# Minibinder design against a type II toxin-antitoxin system PemK/MazF family toxin from Eubacteriales

Target sequence: MVGKVYLSVVEYYDSKTKTTRKKGRPVLVVAGPRNNDYTVLPISTIKRREHLDSDYDIPIETNIRAGLALSEECFIRTHKQTTVHMGALIKQKGDMKNDYPDLYLTALQKMEEFQRHIMDDAL

Starting binder sequence: DEDEFDEDLFFELLEELTRAYEEYQRSEGDPRAKRNVIELIRRLYEMYRKANGDESPSPETFGEFFYAAFPEFHNEAFYELVMRVIRELQ

Here is the predicted structure of the unmutated complex.
Amino acid sequence: MVGKVYLSVVEYYDSKTKTTRKKGRPVLVVAGPRNNDYTVLPISTIKRREHLDSDYDIPIETNIRAGLALSEECFIRTHKQTTVHMGALIKQKGDMKNDYPDLYLTALQKMEEFQRHIMDDAL
Amino acid sequence: DEDEFDEDLFFELLEELTRAYEEYQRSEGDPRAKRNVIELIRRLYEMYRKANGDESPSPETFGEFFYAAFPEFHNEAFYELVMRVIRELQ
């Protein structure tokens, strides 16, 4: 699972229906398992420029997007790591580590940089 | 779709399971409502297994996901129902 892109189940609140709903979101798996959880980086479209982090949102090029079964312009959000239960990873979309290693290593490097900023802030 | 995994159907069935389990709770255990919940769990698990093939997590791992994915149903009865259904499908 590590190094692969998966469709993950996530929840969101739909204010129009006033219900919690579920949808799929692509994620890059970067660590685990640990107690049946994986550490992942979200892959997201970012429609408003003010929400884009110029340091930590890494664009996925068009040819790589096609190879990972991703249909829209999207970014690896290396500053937004989270954990997901392994059961939430419902379908492999591609293998970034083996097929696109330069992008994969760049994502890991940016995630590490961001962790250093967290430590600097906390100390 | 061409990977035999119908994403839209999968997420529609997750929503339907939410409603079906709420109905089962409101009915205080009506057998018809219970069968509906069981069938939805069965369908979701089979879709999950088919999409993942040989690299599928264990039935227990998928059962734990179901429990975690529906925090609004926090009780051991939901977990036991999910686990019983999934184990019967092994």

Nothing here is measured: the structures and the effects on binding are all computed predictions.

## The surface around target K22

Step 1 makes F65Y, in the binder's helix 3, and F70S, in the loop after it. With both in place, the binder is predicted to bind worse than the starting design, which remains the reference. F65 rests against target V9, H85, G87 and A88, and F70 against target K22, whereas the variant has no reliable placement on the target. Burying a hydroxyl at 65 or removing the ring at 70 could each be costly.

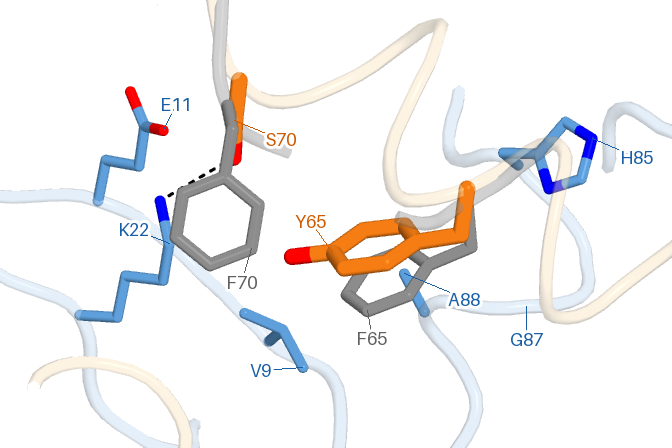
F65Y and F70S near target V9, E11, K22, H85, G87 and A88, with old side chains gray, new ones orange and target residues blue. Here and below, any dashes link polar atoms that lie close in one sampled model; only those that persist from model to model count as bonds in the text.

Step 2 combines E15N in helix 1 with A68G in helix 3. Relative to the reference, the pair is predicted to bind far better, and this design becomes the new reference. E15 forms a salt bridge with target R21, while N15 lies against R21 and K22 and hydrogen-bonds to the K22 backbone. A68 has no consistent contact, but G68 grazes target H85, G87 and A88.

The binder also shifts, bringing its F11 onto target L7, its L14 onto target V9 and its R19 near the like-charged target R21. Binder F5, E55 and T61 leave target I90, K4 and M86, respectively. A short amide suits an exposed backbone, and losing a methyl may let helix 3 sit closer, but neither substitution can be credited alone.

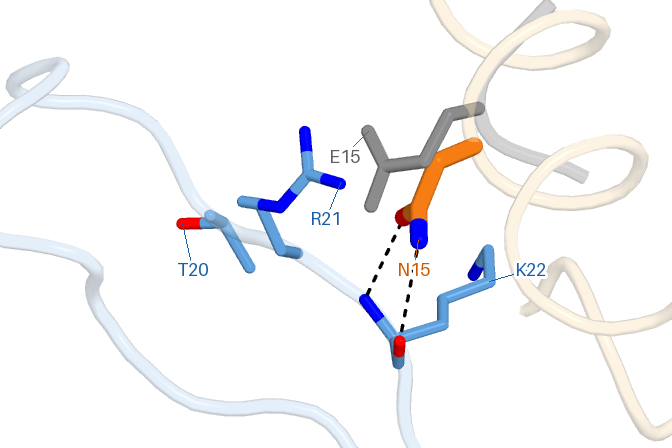
E15N beside target T20, R21 and K22.

Step 3 makes F70H. On this prediction, it would weaken binding, so F70 stays. Histidine still lies against target K22, and binder E64 gains contact with target M86, so the contacts do not explain the decline. The more polar ring may be a poorer partner for the hydrocarbon stretch of the lysine.

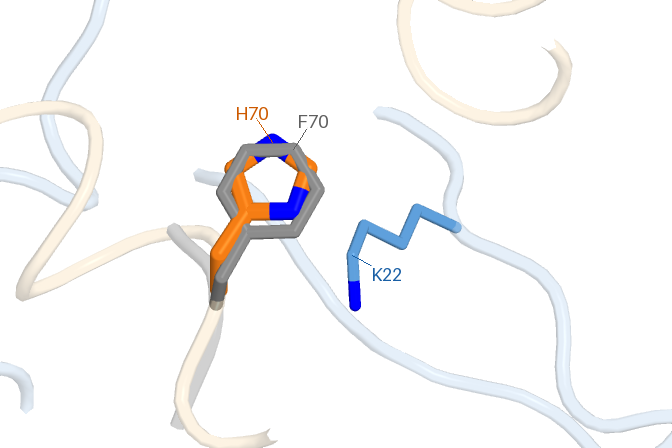
F70H beside target K22.

## The binder's N-terminal loop and helix 1

Step 4 makes F5I in the N-terminal loop. When it is modeled, the complex is destabilized, and the reference is kept. F5 leans on target K91, which isoleucine only brushes, and binder N52 loses its hydrogen bond to the backbone of target I90. A flat ring probably covers the lysine better than a shorter, branched side chain.

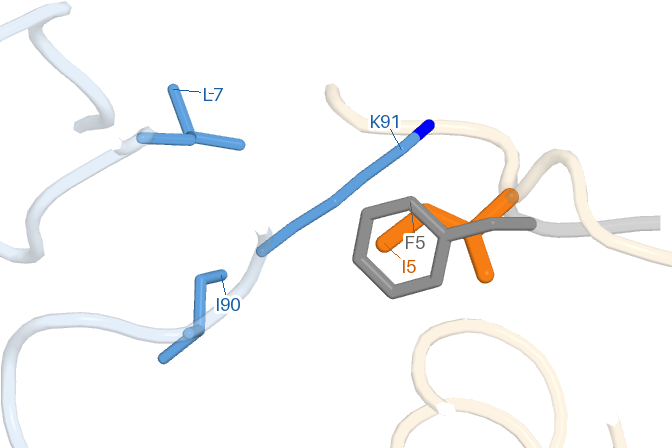
F5I near target L7, I90 and K91.

Step 5 makes L14W in helix 1. With it in place, predicted binding is far worse, and leucine stays. L14 touches target V9 and K22, but tryptophan keeps only K22. The binder moves: F5 regains target I90, while F65 loses it and E64 separates from target H85. The indole seems too bulky for this space, disturbing contacts as far away as helix 3.

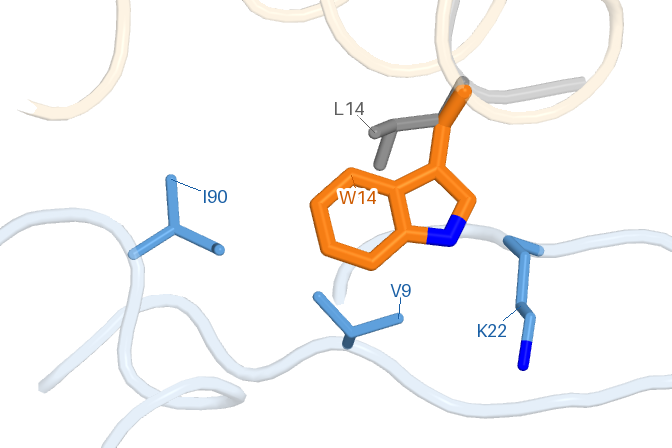
L14W near target V9, K22 and I90.

## The target strand carrying R21 and K22

Step 6 pairs N15L with Y67I in helix 3. Relative to the reference, the variant is expected to bind far worse and is dropped. N15 hydrogen-bonds to the backbone of target K22 and Y67 lies against target H85; after the changes, the model cannot place the binder with any certainty. Leucine's side chain cannot make that hydrogen bond and isoleucine offers the histidine no ring, so either could contribute.

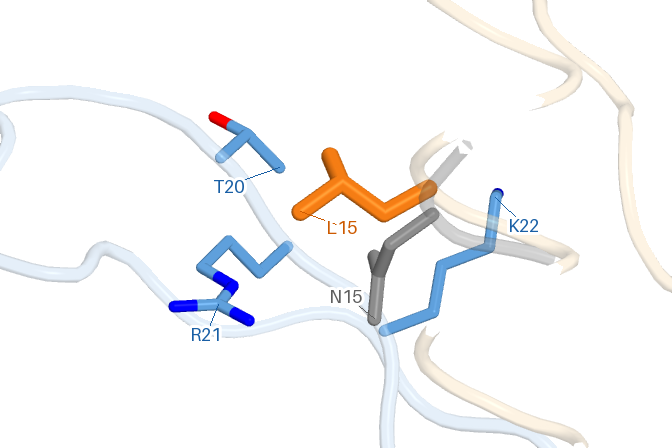
N15L beside target T20, R21 and K22.

Step 7 makes F70A. On this prediction, binding would be weaker, and the substitution is not kept. Alanine hardly reaches target K22, which phenylalanine covers, and binder L14 loses target V9. Taken with the histidine result, this suggests that position 70 prefers a side chain that is both large and nonpolar.

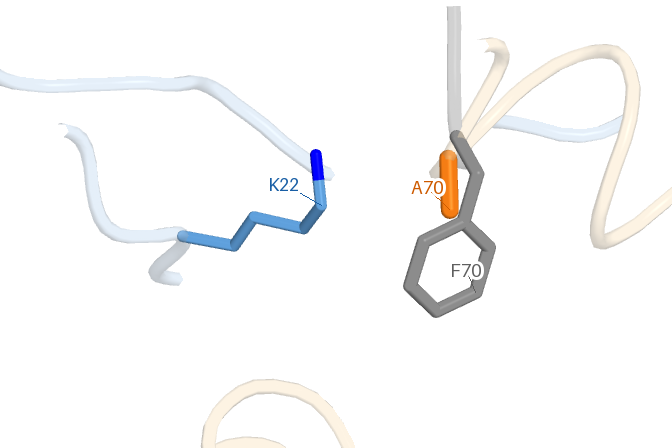
F70A beside target K22.

Step 8 makes N15E along with E72Q in the loop after helix 3. When the pair is modeled, the complex is greatly destabilized, so the reference stands. E15 recovers its salt bridge with target R21 but lacks asparagine's bond to the K22 backbone. E72 pairs with target K22 while sitting near the like-charged target E11, and Q72 has no lasting contact.

The binder shifts and partly recovers its starting contacts: E55 rejoins target K4, while F11 and L14 leave target L7 and V9. This fits a role for N15 in setting the binder's position, though the lost charge at 72 may also matter.

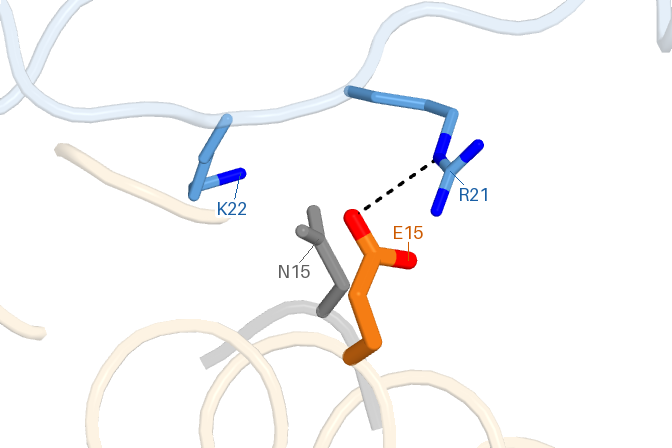
N15E beside target R21 and K22.

Step 9 makes E7Q and L14I, both in helix 1. With these in place, the binder is predicted to bind about the same, and the reference is unchanged. Q7 rests on target L7 as E7 does, so that contact apparently needs no charge. I14 keeps target K22 but loses V9, and binder F70 comes off K22. Unless the substitutions offset each other, these particular contacts can be spared when position 14 stays leucine-sized.

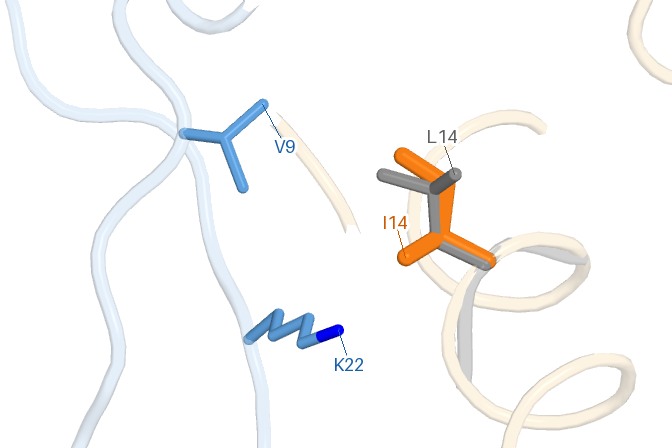
L14I near target V9 and K22.

## Helix 3 and the binder's loops

Step 10 makes G68E and A69V in helix 3. Relative to the reference, predicted binding is far worse, and neither is carried forward. Where G68 skims target H85, G87 and A88, glutamate presses against H85 alone. V69 keeps alanine's contact with target V9 and its backbone hydrogen bond to target K22, and adds packing against K22. Binder F65 moves from target I90 to G87. The extra bulk at either position may keep the helix from seating closely.

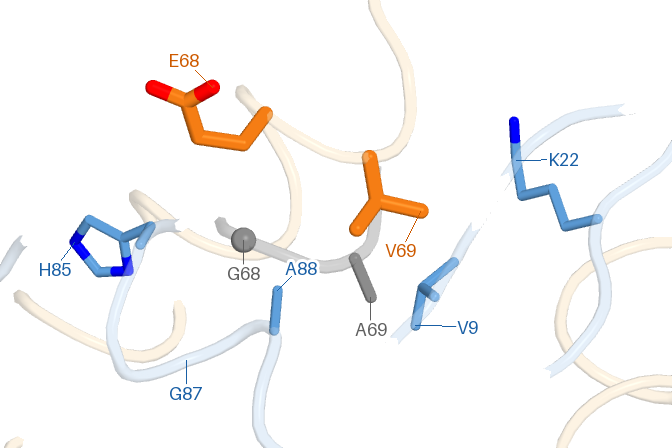
A69V and G68E near target V9, K22, H85, G87 and A88.

Step 11 combines E2I in the N-terminal loop with F65L. On this prediction, the pair would make binding weaker, and it is set aside. Position 2 has no stable target contact before or after, making 65 the likelier cause. L65 touches target G87 instead of I90. Binder L14 loses target V9, and the hydrogen bonds from binder E64 to target H85 and from binder A69 to target K22 disappear. New contacts, from binder E7 to target K93 and binder F70 to target V9 and E11, apparently do not compensate.

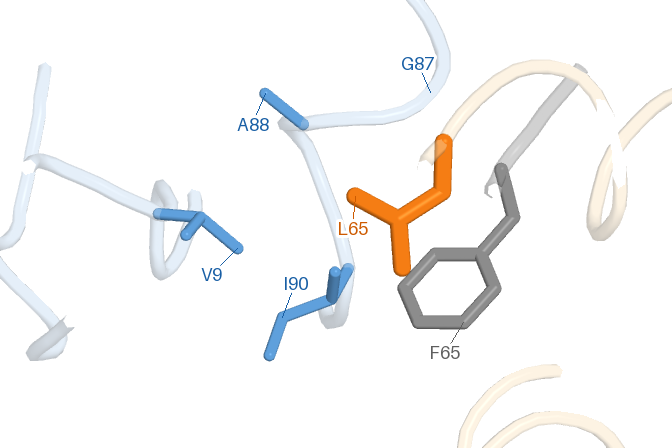
F65L near target V9, G87, A88 and I90.

Step 12 makes E7Y and N15L in helix 1. When they are modeled, the complex is strongly destabilized, and the reference is retained. In the reference, E7 touches target L7 and N15 holds target R21 and K22, but the variant finds no dependable binding position. Both variants carrying L15 behave this way, which points to the loss of the amide, although each has a second substitution.

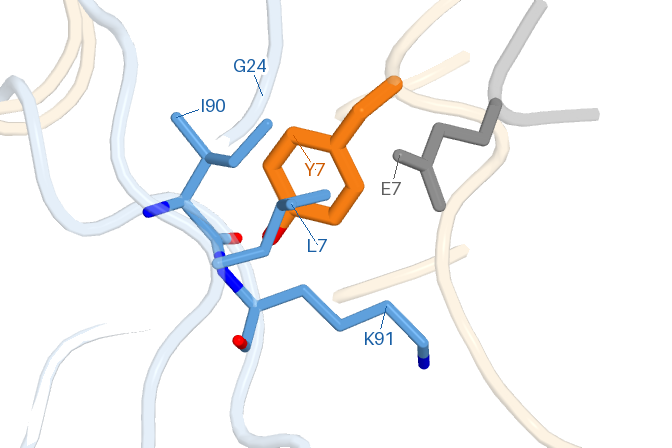
E7Y near target L7, G24, I90 and K91, with the variant laid onto the earlier design's pose.

Step 13 makes E64K in helix 3. With lysine in place, the binder is expected to bind worse, so glutamate stays. E64 lies against target H85 and hydrogen-bonds to it, while K64 makes only glancing contact. Binder F5, F65 and F70 pick up contacts, but F11 loses target I90 and A69 loses its backbone bond to target K22. A carboxylate can accept a hydrogen bond from histidine and a charged lysine cannot, which may account for the preference.

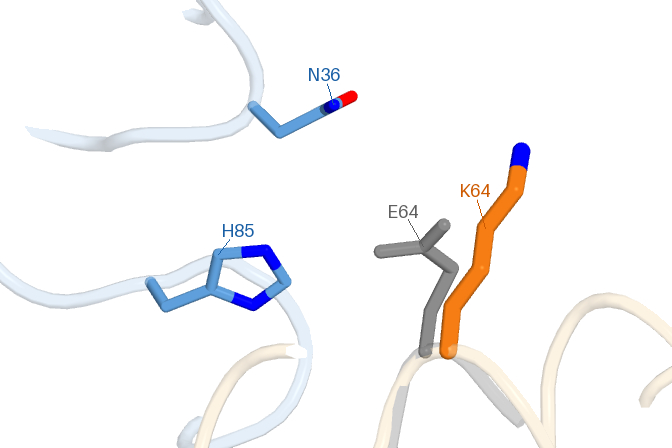
E64K near target N36 and H85.

Step 14 makes E72R. Relative to the reference, it is predicted to bind worse and is not adopted. Glutamate forms a salt bridge with target K22 despite the nearby target E11. Arginine instead pairs with E11 and touches target T20. Although this removes a like-charge approach, the pairing with K22 appears to be worth more.

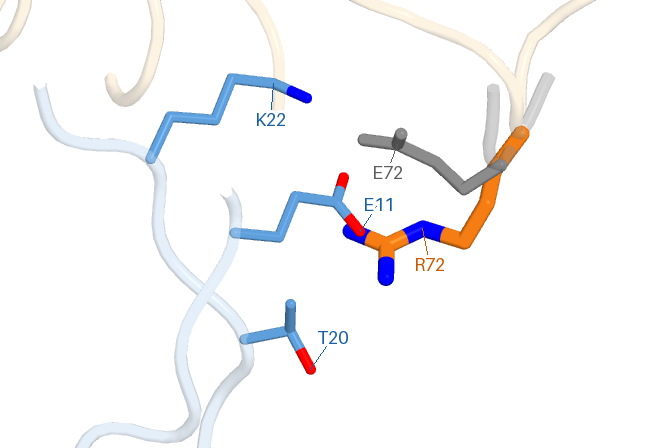
E72R near target E11, T20 and K22.

## Helix 2 and the contacts with target I90 and H85

Step 15 makes Y45M in helix 2. On this prediction, binding would be stronger, and the variant becomes the reference. Neither tyrosine nor methionine has a persistent target contact, and the only interface change is that binder F11 leaves target I90. The contacts do not explain the gain, which might come from packing within the binder.

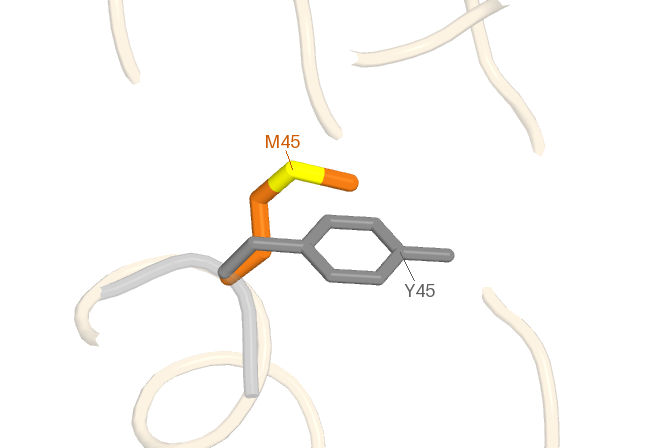
Y45M, with no target residue close enough to be drawn.

Step 16 makes F65M together with P71Q in the loop after helix 3. When these are modeled, the complex is greatly destabilized, and both are discarded. M65 keeps phenylalanine's contact with target I90, while Q71 loses proline's light touch on target E11 and K22. Binder E7 gains a salt bridge to target K93 and binder T18 a hydrogen bond to K22. However, binder Y67 leaves target H85, and the hydrogen bonds of binder E64 and A69 are lost. Replacing a rigid ring with a flexible chain at either site could loosen this region.

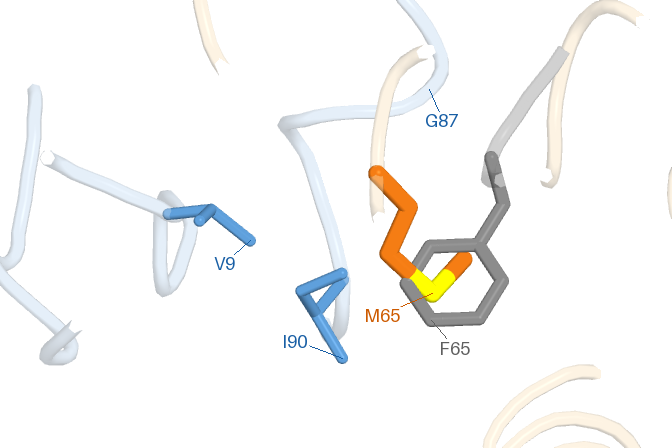
F65M near target V9, G87 and I90, with the old binder laid onto the new pose.

Step 17 makes N15Q and G68Y. With both in place, predicted binding is far worse, and the reference holds. Q15 keeps the contact with target R21 and the bond to the K22 backbone, but no longer packs against K22. Y68 rests on target H85, binder Y67 loses that residue, and binder L14 leaves target V9. Crowding at 68 would fit step 10, though the longer amide at 15 may share responsibility.

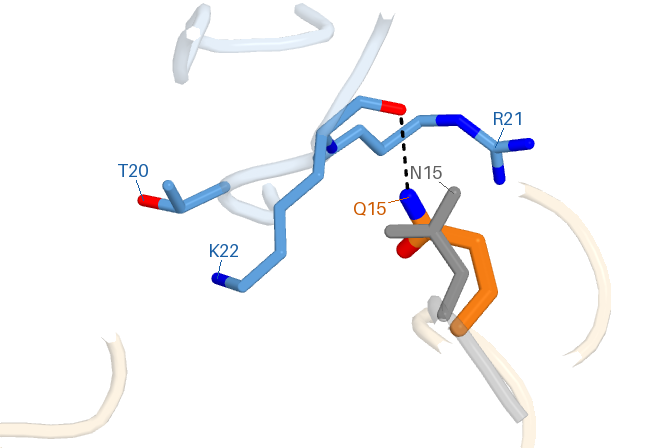
N15Q beside target T20, R21 and K22.

## The interface as a whole

The best design is that of step 15, carrying E15N, Y45M and A68G. It is predicted to bind far better than the start, with a confidently modeled interface.

Final binder sequence: DEDEFDEDLFFELLNELTRAYEEYQRSEGDPRAKRNVIELIRRLMEMYRKANGDESPSPETFGEFFYGAFPEFHNEAFYELVMRVIRELQ

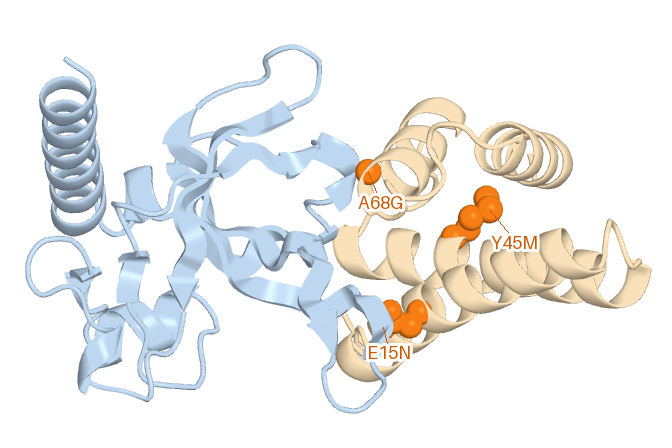
The final complex, with the target pale blue, the binder pale orange and the side chains that differ from the start as orange spheres.

The predictions favor a binder that engages target K22 in several ways: hydrogen bonds to its backbone from N15 and the main chain of A69, nonpolar cover from L14 and F70, and a salt bridge from E72. The short amide at 15 is favored alongside glycine at 68, although their contributions are never separated.

Along the target's strands, the models favor hydrophobic side chains, with binder F11 over target L7, V9, K23 and G24, binder F10 and F65 on target I90, and binder F5 on target K91. Target H85 is met by the binder's carboxylate at 64 and aromatic ring at 67. Away from the interface, methionine is preferred to tyrosine at binder position 45.

On the binder, the predictions argue against tryptophan at 14, charge reversal at 64 or 72, and replacing phenylalanine with isoleucine at 5 or with histidine or alanine at 70. Less certainly, because these changes come only in pairs, they also disfavor added bulk at 68 and 69 and the replacements tried for N15 and F65.